The target is a PTS EIIA type-1 domain-containing protein from Lachnospiraceae.

Target sequence: MFGLFKKKKNSFLSPMKGKAVSIKEVPDETFSSEMLGRGVAVIPSEGLVTSPANGKVTMVFETLHALSILADTGEEILIHIGLDTVKMNGEGFSSFVKPGDIVKAKDPLIQADLEKIKSAGFNPVTIMLVCNSADFKSVESITDISVTNDNEILVVIPN

Starting nanobody, numbered sequentially along the chain: QVQLQESGGGLVAAGGSLRLSCAASGNISDIFAMGWYRQAPGKERELVASIIGFYGRNYADSVKGRFTISRDNAKNTVYLAMASLKPEDTAVYYCAANRFYDYYFTRSDYENIQYWGQGTQVTVSS

All structures and binding outcomes here are computed predictions, not measurements.

## Mutant 1: position 52

I52A, in the binder's CDR2, is predicted to bind far worse than the start. Ile52 rests against the target's Leu36, whereas with alanine the model finds no reliable binding arrangement. A methyl group is probably too small to cover this hydrophobic spot.

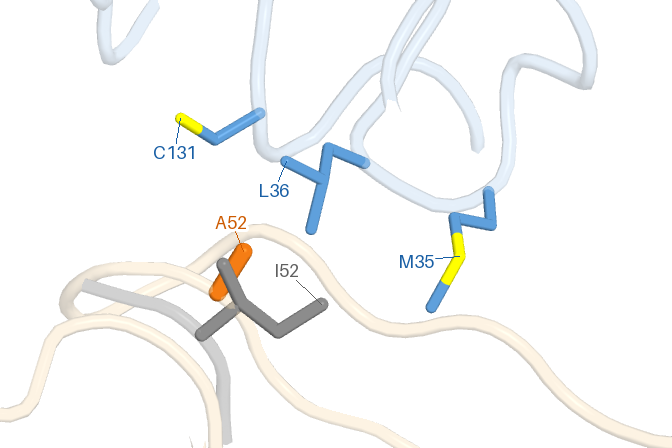
I52A near target Met35, Leu36 and Cys131, with the old side chain gray, the new one orange and target residues blue. Throughout, dashed lines are the polar contacts of just the one model drawn; the description keeps to bonds found in a majority of the models.

## Mutant 2: CDR2 and CDR3

I52V/F100G/Y101G ranks higher than the start and becomes the best design so far. Val52 keeps the contact with target Leu36 and adds Cys131. The CDR3 aromatics had no stable contacts, and the glycines replacing them graze target Phe61, with Gly101 also near Val86. Binder Phe32 gains target Cys131, and binder Arg99 forms a salt bridge to target Glu62. Shedding bulk may let the loop settle, though no mutation can be credited alone.

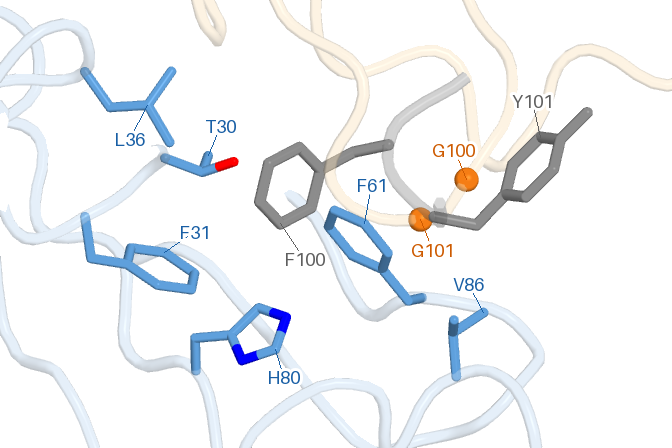
F100G and Y101G near target Phe31, Leu36, Phe61 and Val86.

## Mutant 3: position 103

Predicted affinity increases with Y103L, which is carried forward. Binder Tyr103 had no consistent partner, but leucine nestles against target Phe31, Leu36 and Phe61. A branched, nonpolar side chain appears to suit this hydrophobic cluster, even though binder Val52 loses target Cys131.

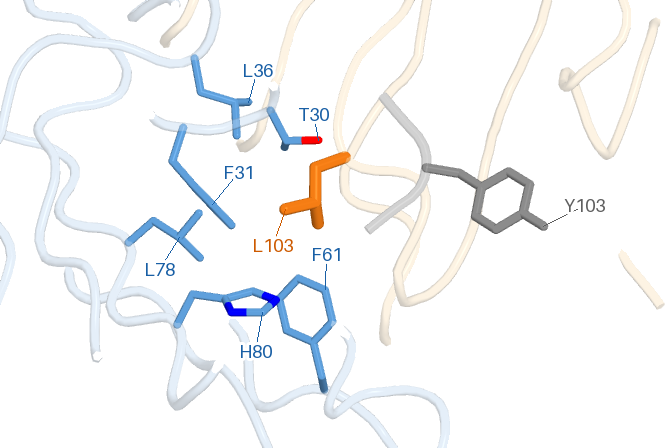
Y103L near target Phe31, Leu36 and Phe61, with the old binder laid onto the new pose.

## Mutant 4: position 104

Y104K is predicted to impair binding and is dropped. Binder Tyr104 covers target Thr30, Met35 and Leu36, while lysine retains only Thr30. A flexible, charged chain is probably a poor substitute for a ring here, despite new contacts from binder Phe32 to target Ser68 and binder Val52 to target Cys131.

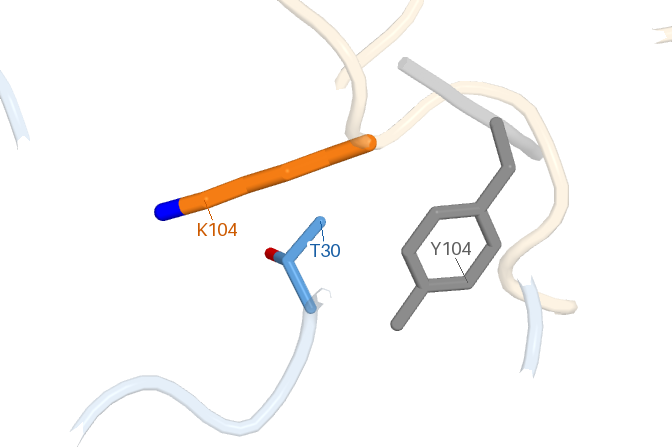
Y104K beside target Thr30, with the old binder laid onto the new pose.

## Mutant 5: all three loops

D30E/I31Q/G53N/G101P ranks far below the best design so far, and no dependable complex emerges. Binder Asp30 had touched target Phe61 and hydrogen-bonded to the Glu62 backbone, while the other three positions only brushed the target. A longer acid or the loss of flexible glycines could disturb the fit, but these effects cannot be separated.

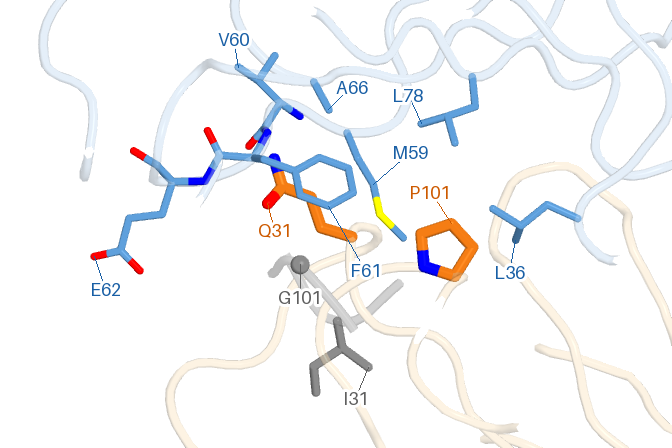
G101P and I31Q near target Met59, Phe61 and Glu62, with the mutant laid onto the earlier design's pose.

## Mutant 6: along CDR3

R99K/F105L/T106S/R107P is predicted to bind better, making it the best design so far. Lys99 preserves the salt bridge to target Glu62, and binder positions 105 to 107 make no lasting contact before or after. Binder Ser29 gains a hydrogen bond to Glu62 and Asp30 leans against that same residue, while Tyr104 loses target Leu36. The benefit may come indirectly from loop shape.

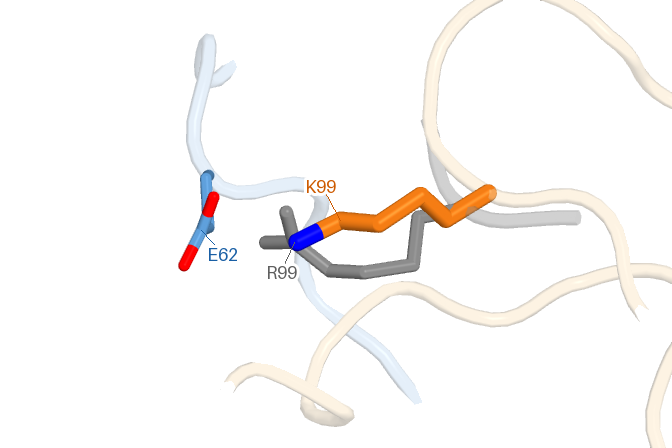
R99K beside target Glu62.

## Mutant 7: position 29

S29R, in CDR1, leaves predicted affinity about the same, so serine stays. Arginine lies against target Glu62 instead of hydrogen-bonding to it, and the binder's Lys99 salt bridge disappears. An extra positive charge near an acid thus brings no automatic gain.

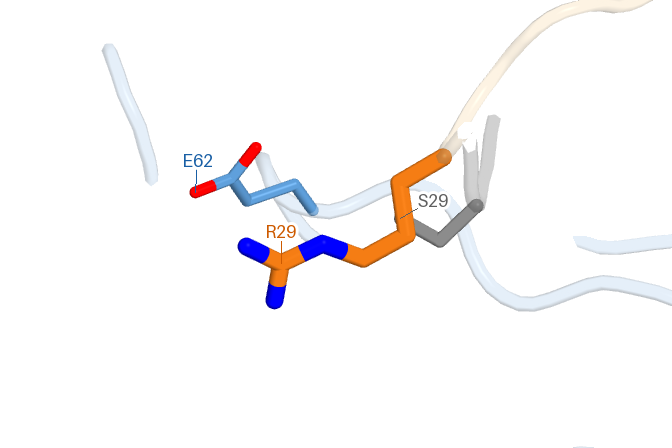
S29R beside target Glu62.

## Mutant 8: positions 29, 54 and 104

By the model, S29T/F54L/Y104K is less likely to bind than the best design so far. Thr29 keeps the hydrogen bond to target Glu62. Leu54 retains target Thr58 and the backbone hydrogen bond to Glu76, but loses Met59. Lys104 holds target Met35 without Thr30, and binder Lys99 loses its salt bridge. Y104K was already unfavorable alone, so the cost of F54L is uncertain.

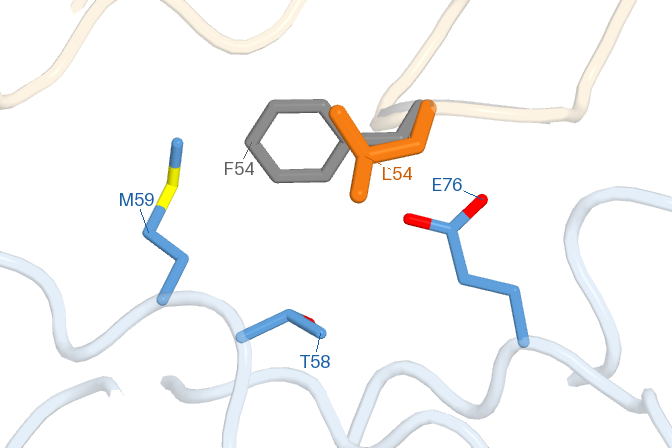
F54L near target Thr58, Met59 and Glu76.

## Mutant 9: positions 101, 111 and 112

Predicted affinity decreases with G101Y/E111G/N112D. Tyr101 makes fuller contact with target Val86 than glycine did, while binder positions 111 and 112 still have no steady partner. The binder's Lys99 salt bridge is lost, but mutant 7 tolerated that, so the contacts do not fully explain the decline.

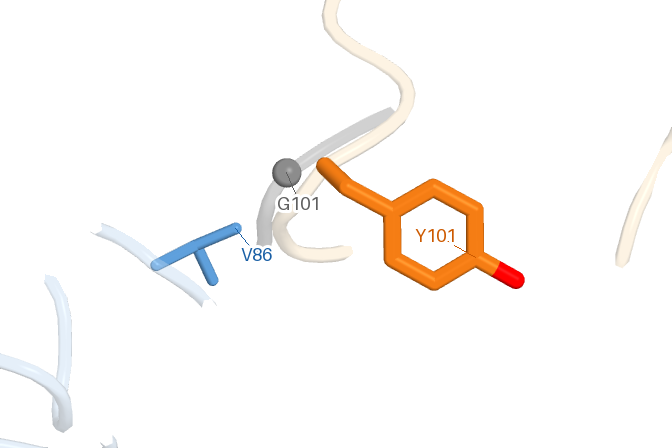
G101Y beside target Val86.

## Mutant 10: positions 101, 103 and 111

G101Y/L103Y/E111G is predicted to bind much worse than the best design so far. Tyr101 again meets target Val86, Gly111 has no partner, and binder Lys99 loses its bridge. Tyr103 keeps target Leu36 and Phe61 and hydrogen-bonds to His65 and His80, but gives up Phe31. Together with mutant 3, this suggests that leucine's nonpolar fit is worth more than the added hydrogen bonds.

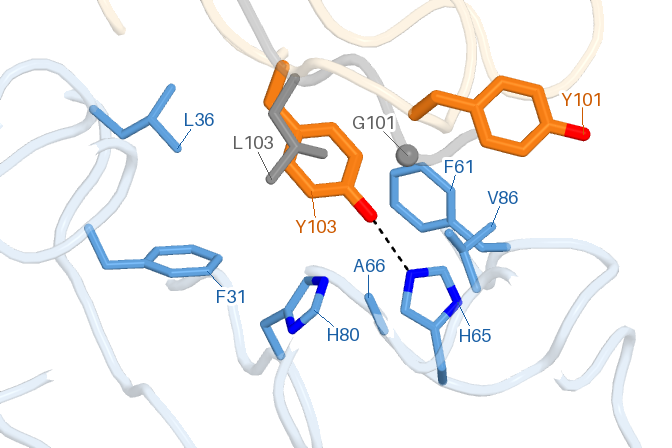
L103Y and G101Y near target Phe31, Phe61, His65, His80 and Val86.

## Mutant 11: position 100

G100P ranks lower and is set aside. Binder Gly100 skims target Phe61 and Val86, whereas proline holds neither, and neighboring Lys99 loses its salt bridge. Proline restricts the backbone and may exclude a loop shape that glycine allows.

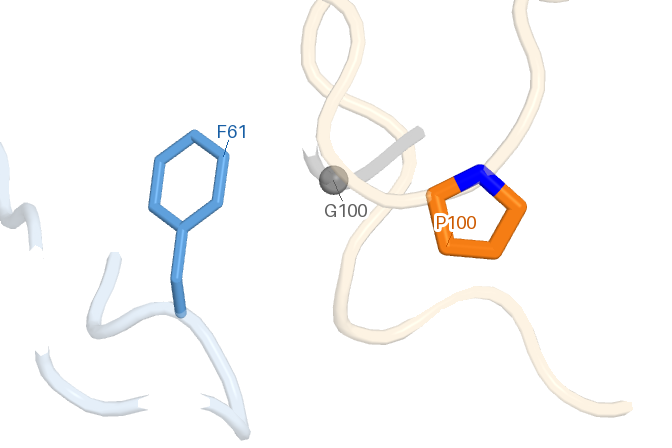
G100P near target Phe61.

## Mutant 12: positions 31, 55, 56 and 100

I31L/Y55I/G56S/G100Y is predicted to impair binding severely, and the model cannot place the binder with certainty. Binder Tyr55 had lain against target Leu70, Glu76 and Asn132, with a backbone hydrogen bond to Glu76. The other positions made only light contact. Losing the ring or crowding the glycine sites could be responsible.

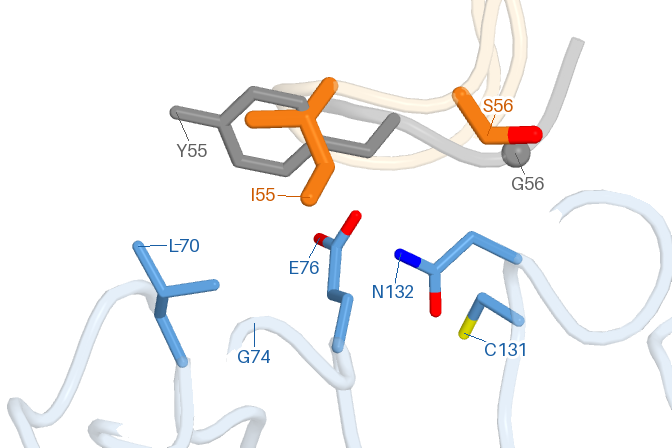
Y55I and G56S near target Leu70, Glu76, Cys131 and Asn132.

## Mutant 13: position 104

With Y104F, the ranking is essentially unchanged, and tyrosine is retained. Phenylalanine makes the same contacts with target Thr30 and Met35. Given the result with lysine, the ring seems to matter more than the hydroxyl.

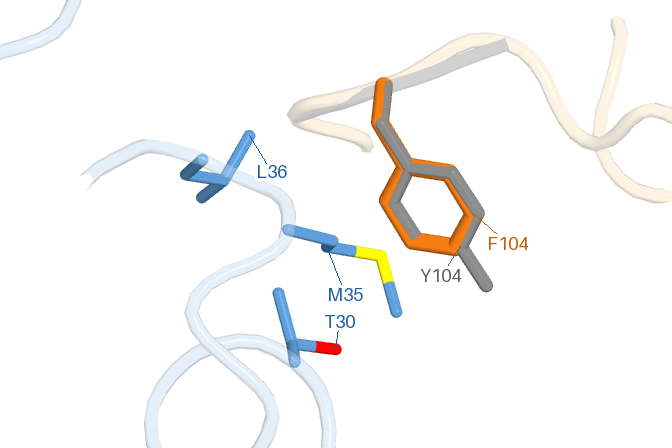
Y104F near target Thr30, Met35 and Leu36.

## Mutant 14: positions 55, 56 and 103

Predicted affinity falls sharply with Y55F/G56Y/L103A, which yields no trustworthy complex. Binder position 55 keeps its ring, but a bulky residue replaces Gly56, close to target Glu76, Cys131 and Asn132. Alanine also removes most of the side chain that met target Phe31, Leu36 and Phe61. Either change could mask a harmless Y55F.

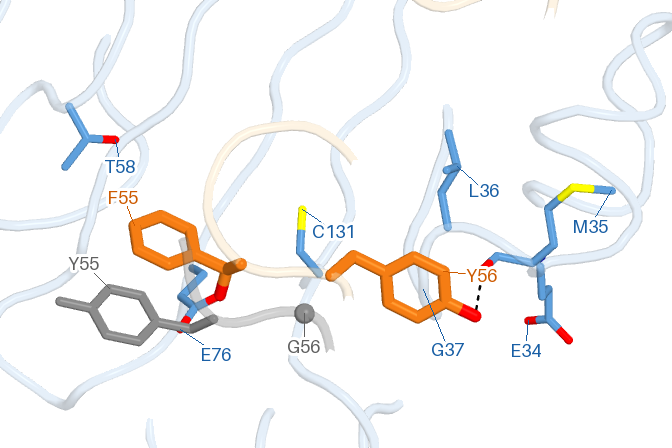
Y55F and G56Y near target Leu36, Glu76 and Cys131.

## Mutant 15: positions 54, 55 and 100

F54Y/Y55D/G100K ranks far lower than the best design so far, with no well-defined binding mode. It adds a hydroxyl to the ring that lay on target Thr58 and Met59, puts an acid where binder Tyr55 met target Glu76, and fills a glycine site. Charge repulsion is one plausible contributor.

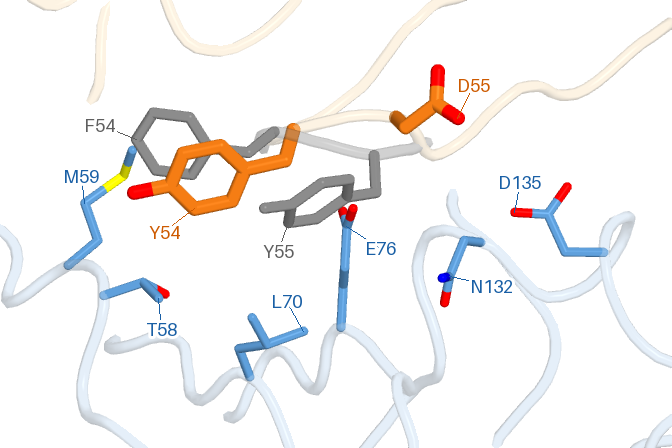
Y55D and F54Y near target Thr58, Met59, Leu70 and Glu76.

## Mutant 16: positions 31, 32, 55 and 103

The model rates I31L/F32Y/Y55D/L103M as less likely to bind. Leu31 still grazes target Met59, and Tyr32 keeps Met59, Phe61 and Leu78. Asp55 retains the backbone hydrogen bond and target Asn132, but loses Leu70 and brings negative charge close to Glu76. Met103 trades target Phe31 for Leu78. These last two mutations are the likelier causes, though Y55D evidently does not always abolish the modelled complex.

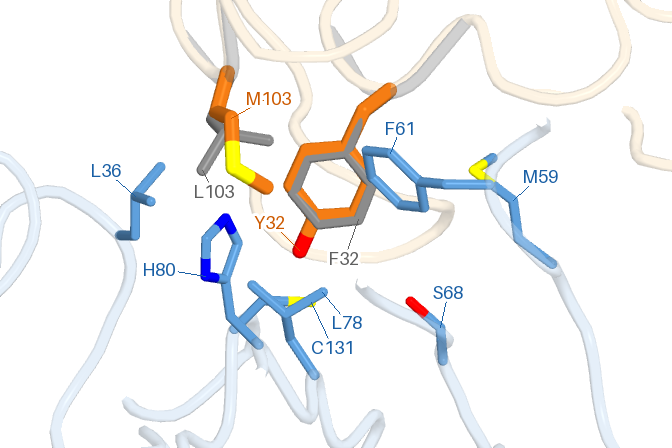
L103M and F32Y near target Leu36, Met59, Phe61 and Leu78.

## Mutant 17: positions 30, 53, 55 and 103

D30E/G53D/Y55R/L103I is predicted to bind far worse, leaving the binder's placement unresolved. Asp53 introduces an acid where glycine approached target Glu76. Arg55 could complement that target charge but removes the ring, Glu30 lengthens a side chain beside target Glu62, and Ile103 shifts the branching at the hydrophobic cluster. Their individual costs are unknown.

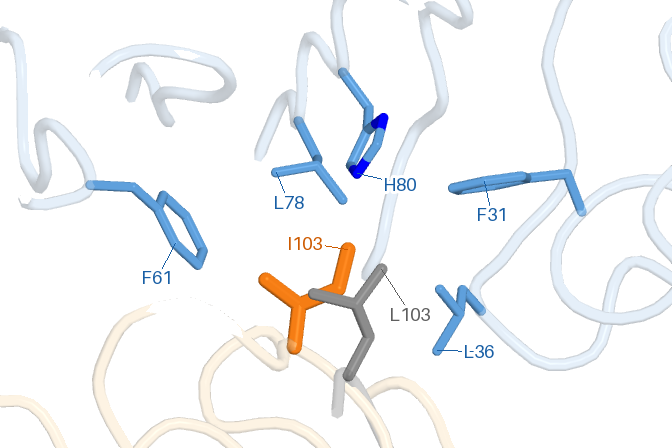
L103I near target Phe31, Leu36 and Phe61.

## What the target wants

The best design overall is mutant 6, carrying I52V/R99K/F100G/Y101G/Y103L/F105L/T106S/R107P. It ranks far above the start, with a confidently modelled interface.

Final sequence: QVQLQESGGGLVAAGGSLRLSCAASGNISDIFAMGWYRQAPGKERELVASIVGFYGRNYADSVKGRFTISRDNAKNTVYLAMASLKPEDTAVYYCAANKGGDLYLSPSDYENIQYWGQGTQVTVSS

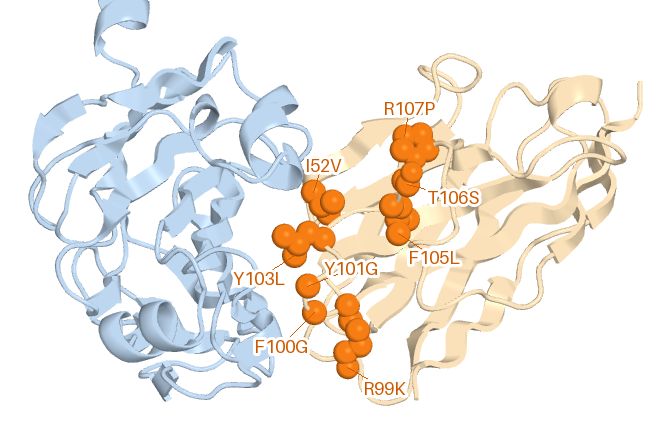
The final complex, with the target pale blue, the binder pale orange and side chains that differ from the start as orange spheres.

The predictions favor nonpolar coverage of the target. Binder position 103 prefers leucine to tyrosine against target Phe31, Leu36 and Phe61, and position 104 accepts either tyrosine or phenylalanine over target Thr30 and Met35. Position 52 appears to need more bulk than alanine. Binder Phe32 covers target Met59, Phe61 and Leu78, while Phe54 and Tyr55 span target Thr58, Met59, Leu70 and Asn132 and hydrogen-bond through the backbone to Glu76. These three rings are worth keeping, although none was mutated alone.

Binder Ser29, Asp30 and Lys99 supply polar contacts around target Glu62, with some latitude at position 29. The predictions argue against lysine at binder position 104 and proline at 100. More tentatively, they discourage acids near target Glu76 and larger residues in place of the binder's glycines at 53, 56, 100 and 101.